# Mutations in a helical minibinder against a phage major tail protein

The target was a TP901-1 family phage major tail protein from Bacillales, or possibly one domain of it. Its site combined largely hydrophobic strand residues with loops bearing acidic side chains and accessible backbone groups.

Target sequence: MQSGKNTILLVQPIDATIGDDGLLVANLTENSYSIENEIIDEMTKMGRIVEYGENSESFELTAYGKQKDPGQMAVLNAIKQKKKLKVWEVDLQKNENAAYDATFAICIVESAETSSPTDGFKEVSATLQVTGSSVEGELTELPATATEAPYAFETPGQTGSPVTP

Starting 76-residue binder: MSLMERVRELYDAIMAVIRELEEKGKPEIRHRFMNAKFESEWWYEQAVKKGGKEQEEAEIELRARLEALRKLLAAL

Predicted complex (target, then binder):
Amino acid sequence: MQSGKNTILLVQPIDATIGDDGLLVANLTENSYSIENEIIDEMTKMGRIVEYGENSESFELTAYGKQKDPGQMAVLNAIKQKKKLKVWEVDLQKNENAAYDATFAICIVESAETSSPTDGFKEVSATLQVTGSSVEGELTELPATATEAPYAFETPGQTGSPVTP
Amino acid sequence: MSLMERVRELYDAIMAVIRELEEKGKPEIRHRFMNAKFESEWWYEQAVKKGGKEQEEAEIELRARLEALRKLLAAL
């Protein structure tokens, strides 16, 4: 069991230059991966047959909004432009090989929402539907943006609000 | 050569180039070709699991990645 606090999302537009870095989705507060099987369930003269069918996989994310964040913008632009998005879900806690476990998929952004509550942080959320299936593996290195400093989480009254004293 | 045989040859060539990049590449660029490795594995798996359309797309995408990875290796 791994802590959810150690998971990040890296994204890229489908048409990004091959070999470019993945873009960190800044200020991620929640993410999830789900998989569901469309079971084949048939009644035959010889009895009921139950077999695995096609898998359906998805990612969901929620983040506090950060202006001009390349990762957040890539997600929003993908649905606006009706383009697919490359997605890596990466566990920052190194495994026994001193590498990062990761899952990769090419996704369609099914939905995206931005909200601007009057007394809270701007929020971004999205649901990403996997095309085909995901693959698992390891990354031995991460882009500098993922390892040097996570994008700052804006706290009410500290960075974006007037400071009385 | 059949479409799937071409896809397999492209995948094998990519993995060979990635092995060289892992041996010769500087630490700061390793994530770049490892991302391409994930993408290549994804395309190969779609081609293996599904039929003609996915195999056609995989040939295109794997060939593009092989070319890009060879350029990266040559730049070392």
């Amino acid at each position: 069991m791994q802590s959810g606090k150690n998971t990040i999302l890296l994204v890229q537009p489908i048409d990004a230059t091959i070999g470019d870095d993945g873009l960190l989705v800044a200020n991620l507060t929640e993410n999830s991966y789900s998989i569901e099987n469309e079971i084949i369930d048939e009644m035959t003269k010889m009895g009921r047959i139950v077999e695995y069918g096609e898998n359906s996989e998805s990612f969901e994310l929620t983040a506090y909004g950060k202006q001009k964040d390349p990762g957040q913008m890539a997600v929003l632009n993908a649905i606006k432009q009706k383009k697919k998005l490359k997605v890596w879900e990466v566990d920052l806690q190194k495994n026994e090989n001193a590498a990062y476990d990761a899952t990769f998929a090419i996704c369609i952004v099914e939905s995206a929402e931005t909200s601007s509550p009057t007394d809270g942080f701007k929020e971004v959320s999205a649901t990403l539907q996997v095309t085909g299936s995901s693959v698992e593996g390891e990354l031995t290195e991460l882009p500098a943006t993922a390892t040097e400093a996570p994008y700052a989480f804006e706290t009410p009254g500290q960075t974006g609000s007037p400071v009385t004293p | 050569m059949s479409l799937m045989e071409r896809v397999r040859e492209l995948y094998d060539a990519i993995m060979a180039v990635i092995r060289e990049l892992e041996e010769k590449g500087k630490p700061e660029i390793r994530h770049r070709f490892m991302n391409a490795k994930f993408e290549s594995e994804w395309w190969y798996e779609q081609a293996v699991k599904k039929g003609g359309k996915e195999q056609e797309e995989a040939e295109i995408e794997l060939r593009a990645r092989l070319e890009a990875l060879r350029k990266l290796l040559a730049a070392l």

The binder engaged the site mainly through helix 2. Each step mutated the best design so far, called the parent. All structures and changes in binding were computed, and none was confirmed by measurement.

## Step 1: His31 to Arg, Gln46 to Asn

Predicted binding was essentially unchanged by this pair. Arg31 replaced a hydrogen bond to target Asp21 with a salt bridge, while the shorter Asn46 lost the hydrogen bond to target Ser133. A gain and a loss may have cancelled.

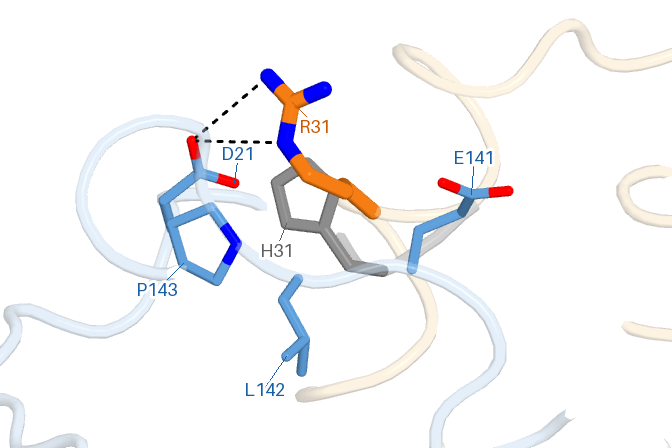
His31 to Arg beside target Asp21, Glu141, Leu142 and Pro143, with the old side chain gray, the new one orange and target residues blue. Here and below, any dashes link polar atoms that lie close in one sampled model; some don't hold up in repeat predictions, and the text doesn't count them.

## Step 2: Glu39 to Trp

This mutation was predicted to weaken binding. Glu39 had lain against target Trp88 and Phe104 and formed a salt bridge with Lys86. Tryptophan could not be placed reliably, so lost charge and added bulk were only plausible causes.

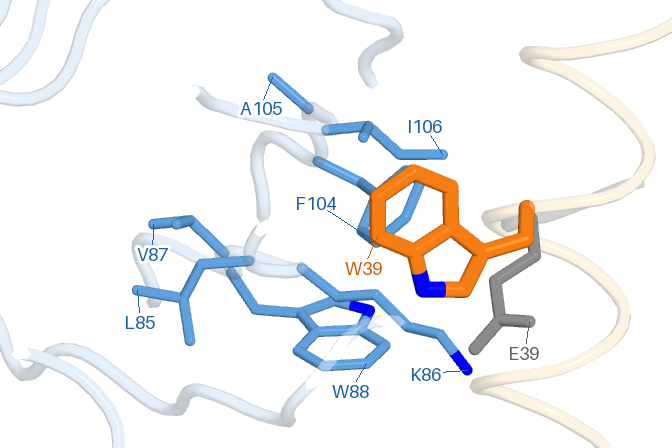
Glu39 to Trp, overlaid on the parent's pose, near target Lys86, Trp88 and Phe104.

## Step 3: Phe38 to Met

Predicted binding was much stronger, and this variant became the parent. Met38 kept the ring's contacts with target Trp88, Ala102, Phe104, Gly137 and Leu139, gave up Glu136 and Glu138, and reached Thr103. A flexible chain probably fitted this hydrophobic patch better than a rigid ring.

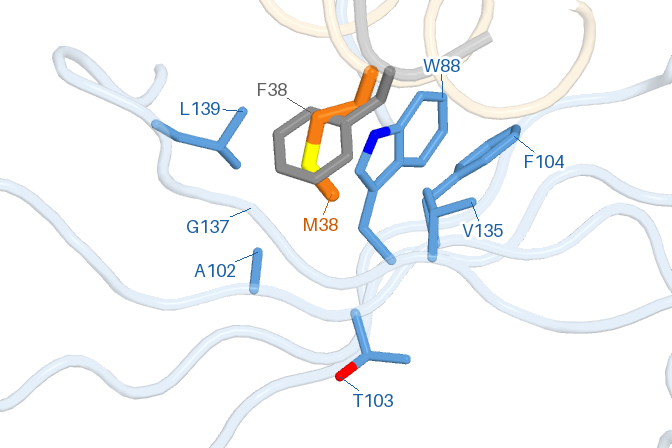
Phe38 to Met among target Trp88, Ala102, Thr103, Phe104 and Leu139.

## Step 4: Trp42 to Leu, Gln46 to Arg

The pair came out behind in the prediction. Leu42 still touched target Phe104 and Val135 but lost Ile106 and the hydrogen bond to the Ser133 backbone. Arg46 added a bond to the target's Thr131 backbone, and the pose shifted. Losing the indole may have been costly, although neither mutation was tested alone.

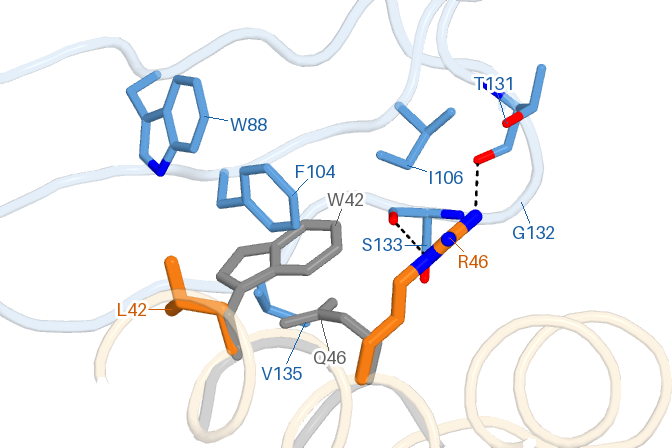
Trp42 to Leu and Gln46 to Arg near target Phe104, Ile106, Thr131 and Ser133, with the parent overlaid on the new pose.

## Step 5: His31 to Arg, Met34 to Glu

Computed binding went up sharply, and both mutations were kept. Arg31 again formed a salt bridge with target Asp21. Where Met34 had simply rested against target Thr140, Glu34 hydrogen-bonded to its side chain and to the backbone of Thr140 and Glu141, and touched Leu139. The carboxylate appeared well suited to this loop's polar groups, but its contribution was not isolated.

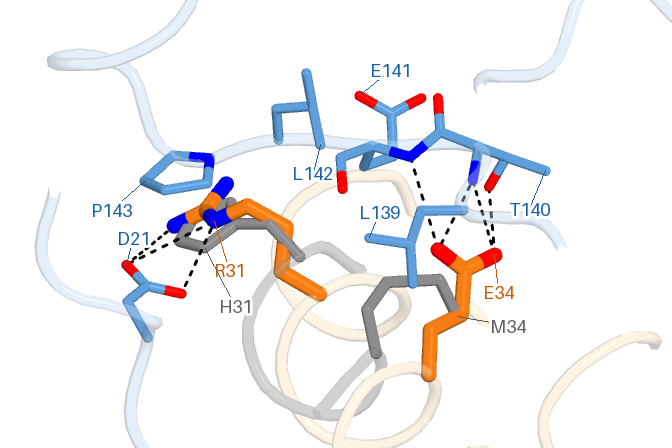
His31 to Arg and Met34 to Glu beside target Asp21 and Leu139 through Pro143.

## Step 6: Ala36 to Ile, Trp43 to Tyr

These mutations were predicted to stabilize the complex and were carried forward. Ala36 had only grazed target Ile18, whereas the larger Ile36 nestled against Ile18 and Gly19. Tyr43 preserved tryptophan's contact with target Ile106. Added hydrophobic contact was a possible explanation, though the gain belonged to the pair.

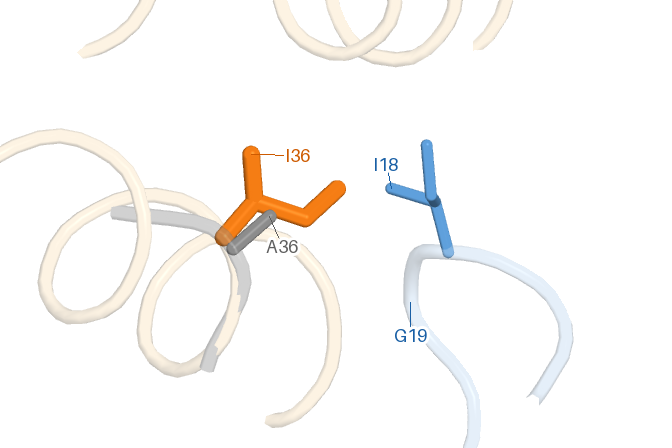
Ala36 to Ile beside target Ile18 and Gly19.

## Step 7: Pro27 to Lys

The variant came out level in the prediction, and the parent was retained. Lys27 loosened proline's contact with target Glu141 and formed no salt bridge despite its opposite charge.

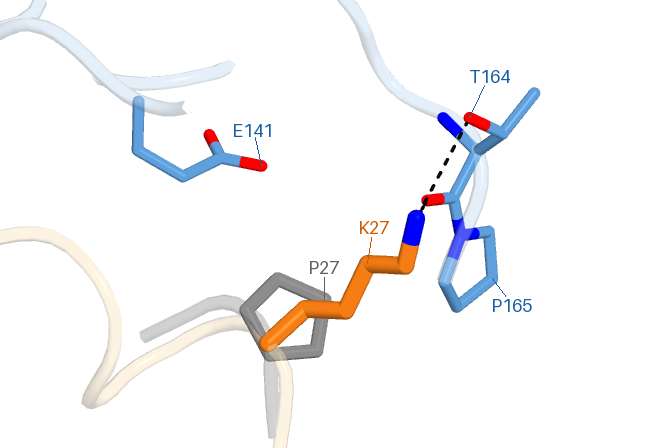
Pro27 to Lys with target Glu141, Thr164 and Pro165.

## Step 8: Glu54 to Asp

Shortening the binder's Glu54 left computed binding about the same. Neither acid at this helix 3 position made lasting contact with the target.

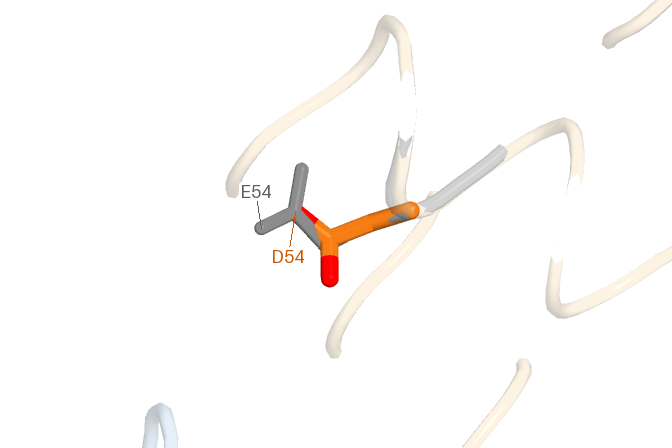
Binder Glu54 to Asp, with no target residue near enough to draw.

## Step 9: Glu9 to Arg

This charge reversal had no clear effect on predicted binding. The position lay on helix 1, where neither side chain engaged the target consistently.

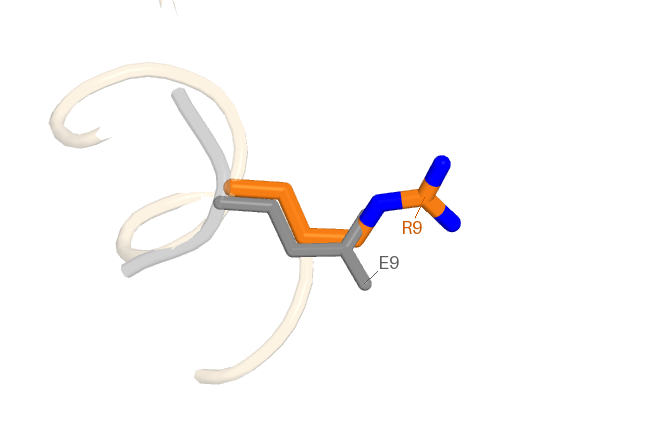
Glu9 to Arg, with no target residue within drawing range.

## Step 10: Arg32 to Gln, Glu39 to Asn

The pair was predicted to destabilize the complex. Gln32 maintained contact with target Gly19. Asn39 exchanged the salt bridge to target Lys86 for a hydrogen bond and no longer reached Trp88, while binder Asn35 lost its bond to the target's Asp20 backbone. Together with step 2, this suggested a preference for glutamate at position 39.

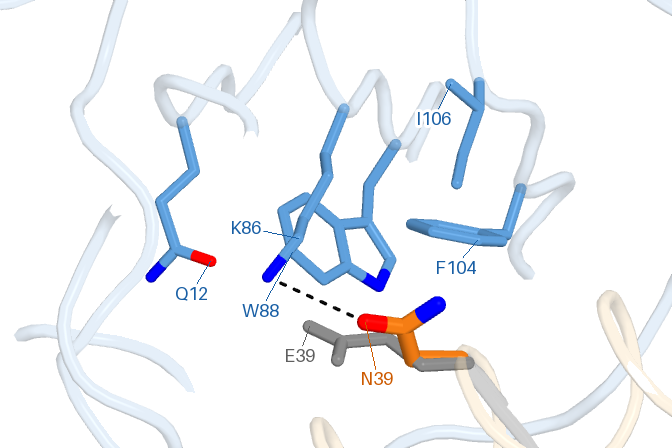
Glu39 to Asn near target Lys86, Trp88 and Phe104.

## Step 11: Glu41 to Lys

Computed binding held steady. Glu41 had skirted target Val135 and Glu136, whereas Lys41 leaned on Val135 and hydrogen-bonded to the Glu136 backbone. The contacts did not explain the lack of benefit, and the mutation was not kept.

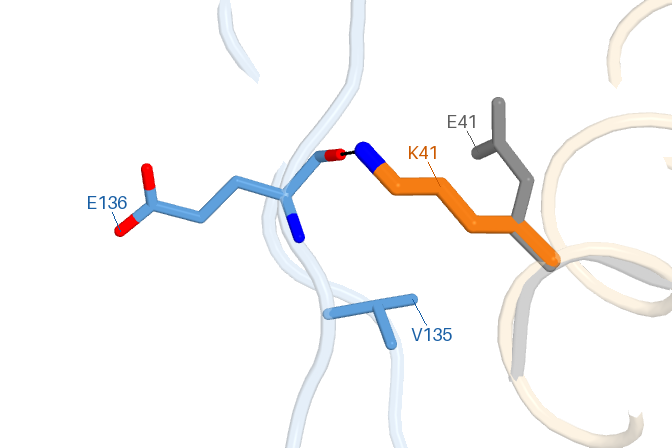
Glu41 to Lys beside target Val135 and Glu136.

## Step 12: Ala64 to Glu

This mutation was neutral in the prediction. Like alanine, the longer glutamate on helix 3 only brushed target Ile18.

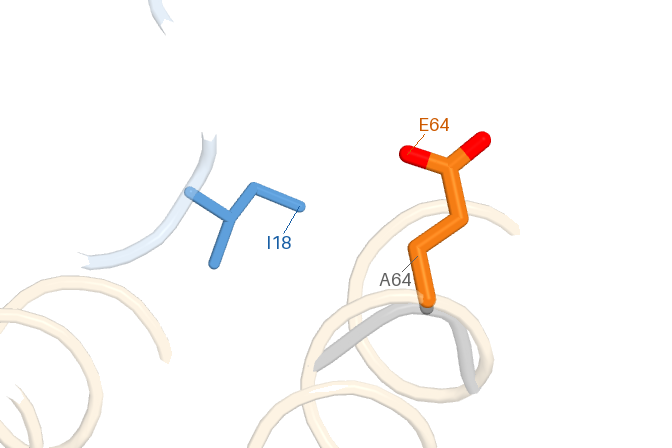
Ala64 to Glu near target Ile18.

## Step 13: Glu41 to Lys, Gln46 to Asn

Predicted binding was similar to the parent's. Lys41 repeated its contacts from step 11, and Asn46 kept the bond to the target's Ser133 backbone while touching Gly132. Either amide seemed acceptable beside this loop.

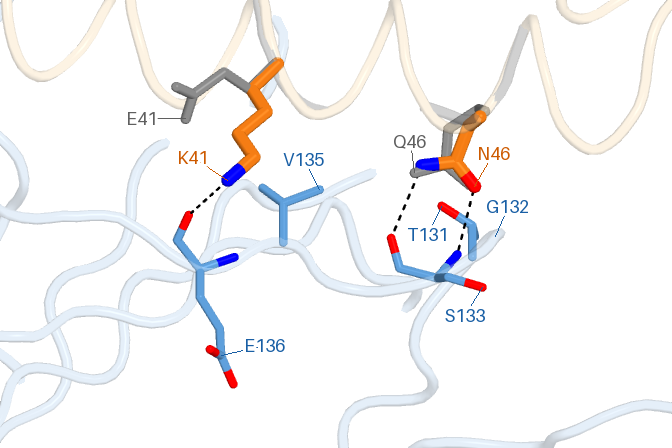
Glu41 to Lys and Gln46 to Asn near target Gly132, Ser133, Val135 and Glu136.

## Step 14: Glu34 to Asn, Met38 to Tyr

Computed binding went down sharply. The shorter, neutral Asn34 still bonded to the side chain of target Thr140 but lost the backbone bonds to Thr140 and Glu141. Tyr38 returned a ring to methionine's hydrophobic patch and bonded to the target backbone at Ala102, Gly137 and Glu138, while binder Glu39 lost contact with target Trp88. Either the looser hold on the loop or the bulkier ring could have been responsible.

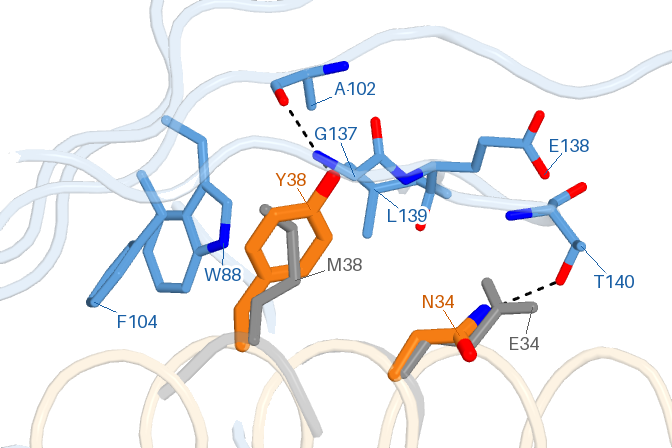
Glu34 to Asn and Met38 to Tyr among target Trp88, Ala102, Phe104 and Gly137 through Thr140.

## Step 15: Ser2 to Asn, Ala68 to Val

The pair made little difference to predicted binding. Position 2 stayed outside the interface, and Val68 met target Ile18 as alanine already had.

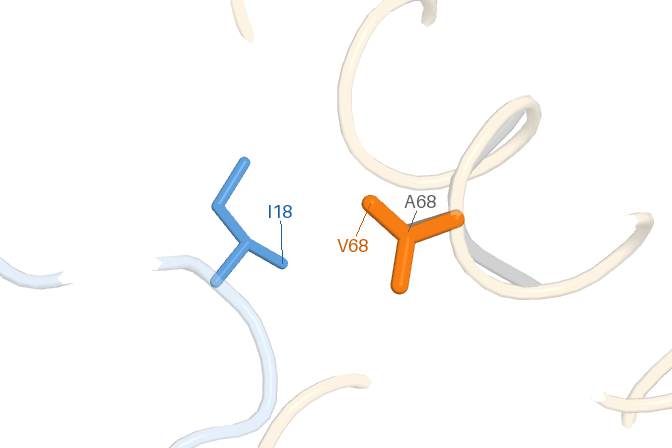
Ala68 to Val beside target Ile18.

## Step 16: Ser2 to Asn, Pro27 to Lys

This variant roughly tied with the parent in the prediction. Asn2, like serine, found no stable partner, and Lys27 took over proline's contact with target Glu141 without forming a salt bridge.

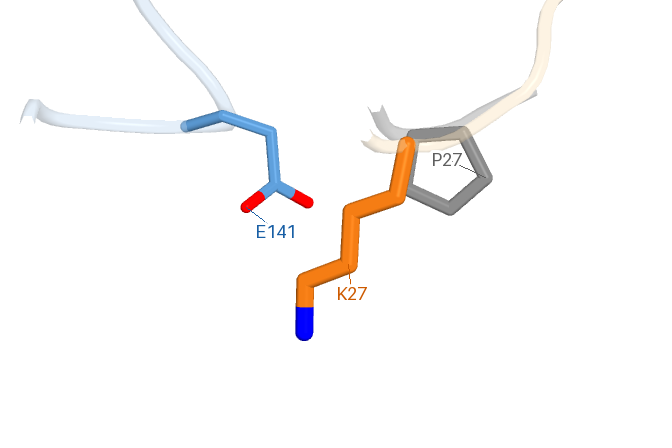
Pro27 to Lys beside target Glu141.

## Step 17: Lys50 to Phe

Computed binding hardly moved, and the parent stood. Lys50 had made glancing contact with the target's Glu54, whereas Phe50 lay against target Gly132. A loop glycine probably offered the ring little hydrophobic surface.

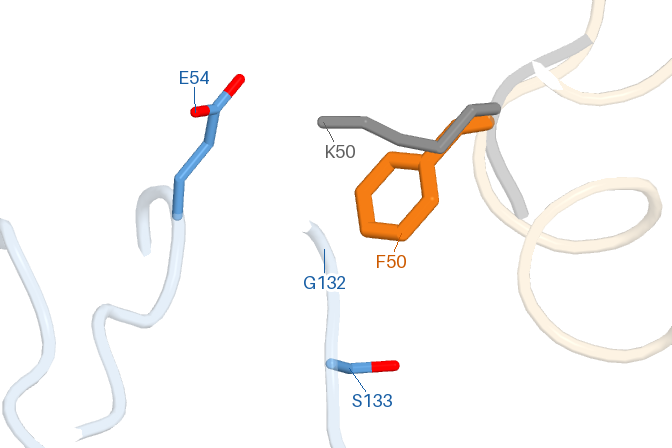
Lys50 to Phe near target Glu54, Gly132 and Ser133.

## The final design and what the target favors

The best design came from step 6 and carried His31 to Arg, Met34 to Glu, Ala36 to Ile, Phe38 to Met and Trp43 to Tyr. Its interface was modelled with confidence, and its predicted binding was much stronger than that of the starting binder.

Final sequence: MSLMERVRELYDAIMAVIRELEEKGKPEIRRRFENIKMESEWYYEQAVKKGGKEQEEAEIELRARLEALRKLLAAL

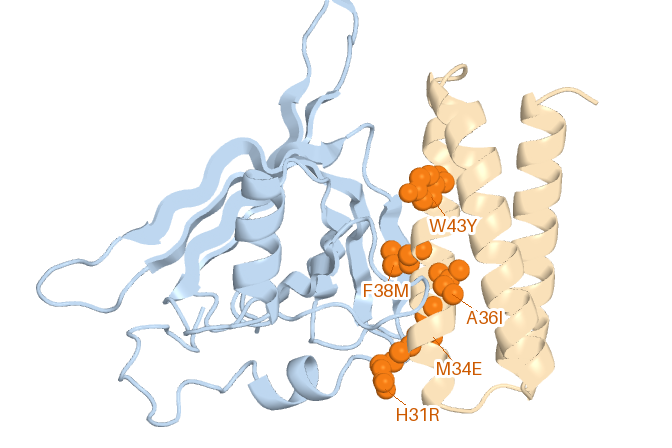
The final complex, with the target pale blue, the binder pale orange and the mutated side chains as orange spheres.

The predictions favored an interface carried by binder helix 2, centered on a flexible, hydrophobic Met38 against target Ala102, Phe104 and Leu139. This was the only gain traced to a single mutation. Around it, the favored design placed Arg31 against target Asp21, Glu34 against the target's Thr140 and Glu141 backbone, and Glu39 against target Lys86. Larger nonpolar surfaces completed the fit, with Ile36 on target Ile18, Trp42 across target Phe104, Ile106 and Val135, and Tyr43 also on Ile106.

The predictions disfavored variants that had an aromatic ring at position 38, replaced Glu39, or shortened Glu34 or Trp42, although much of that evidence came from paired mutations. Changes at the rim or away from the site brought no clear predicted benefit, even when they added contacts.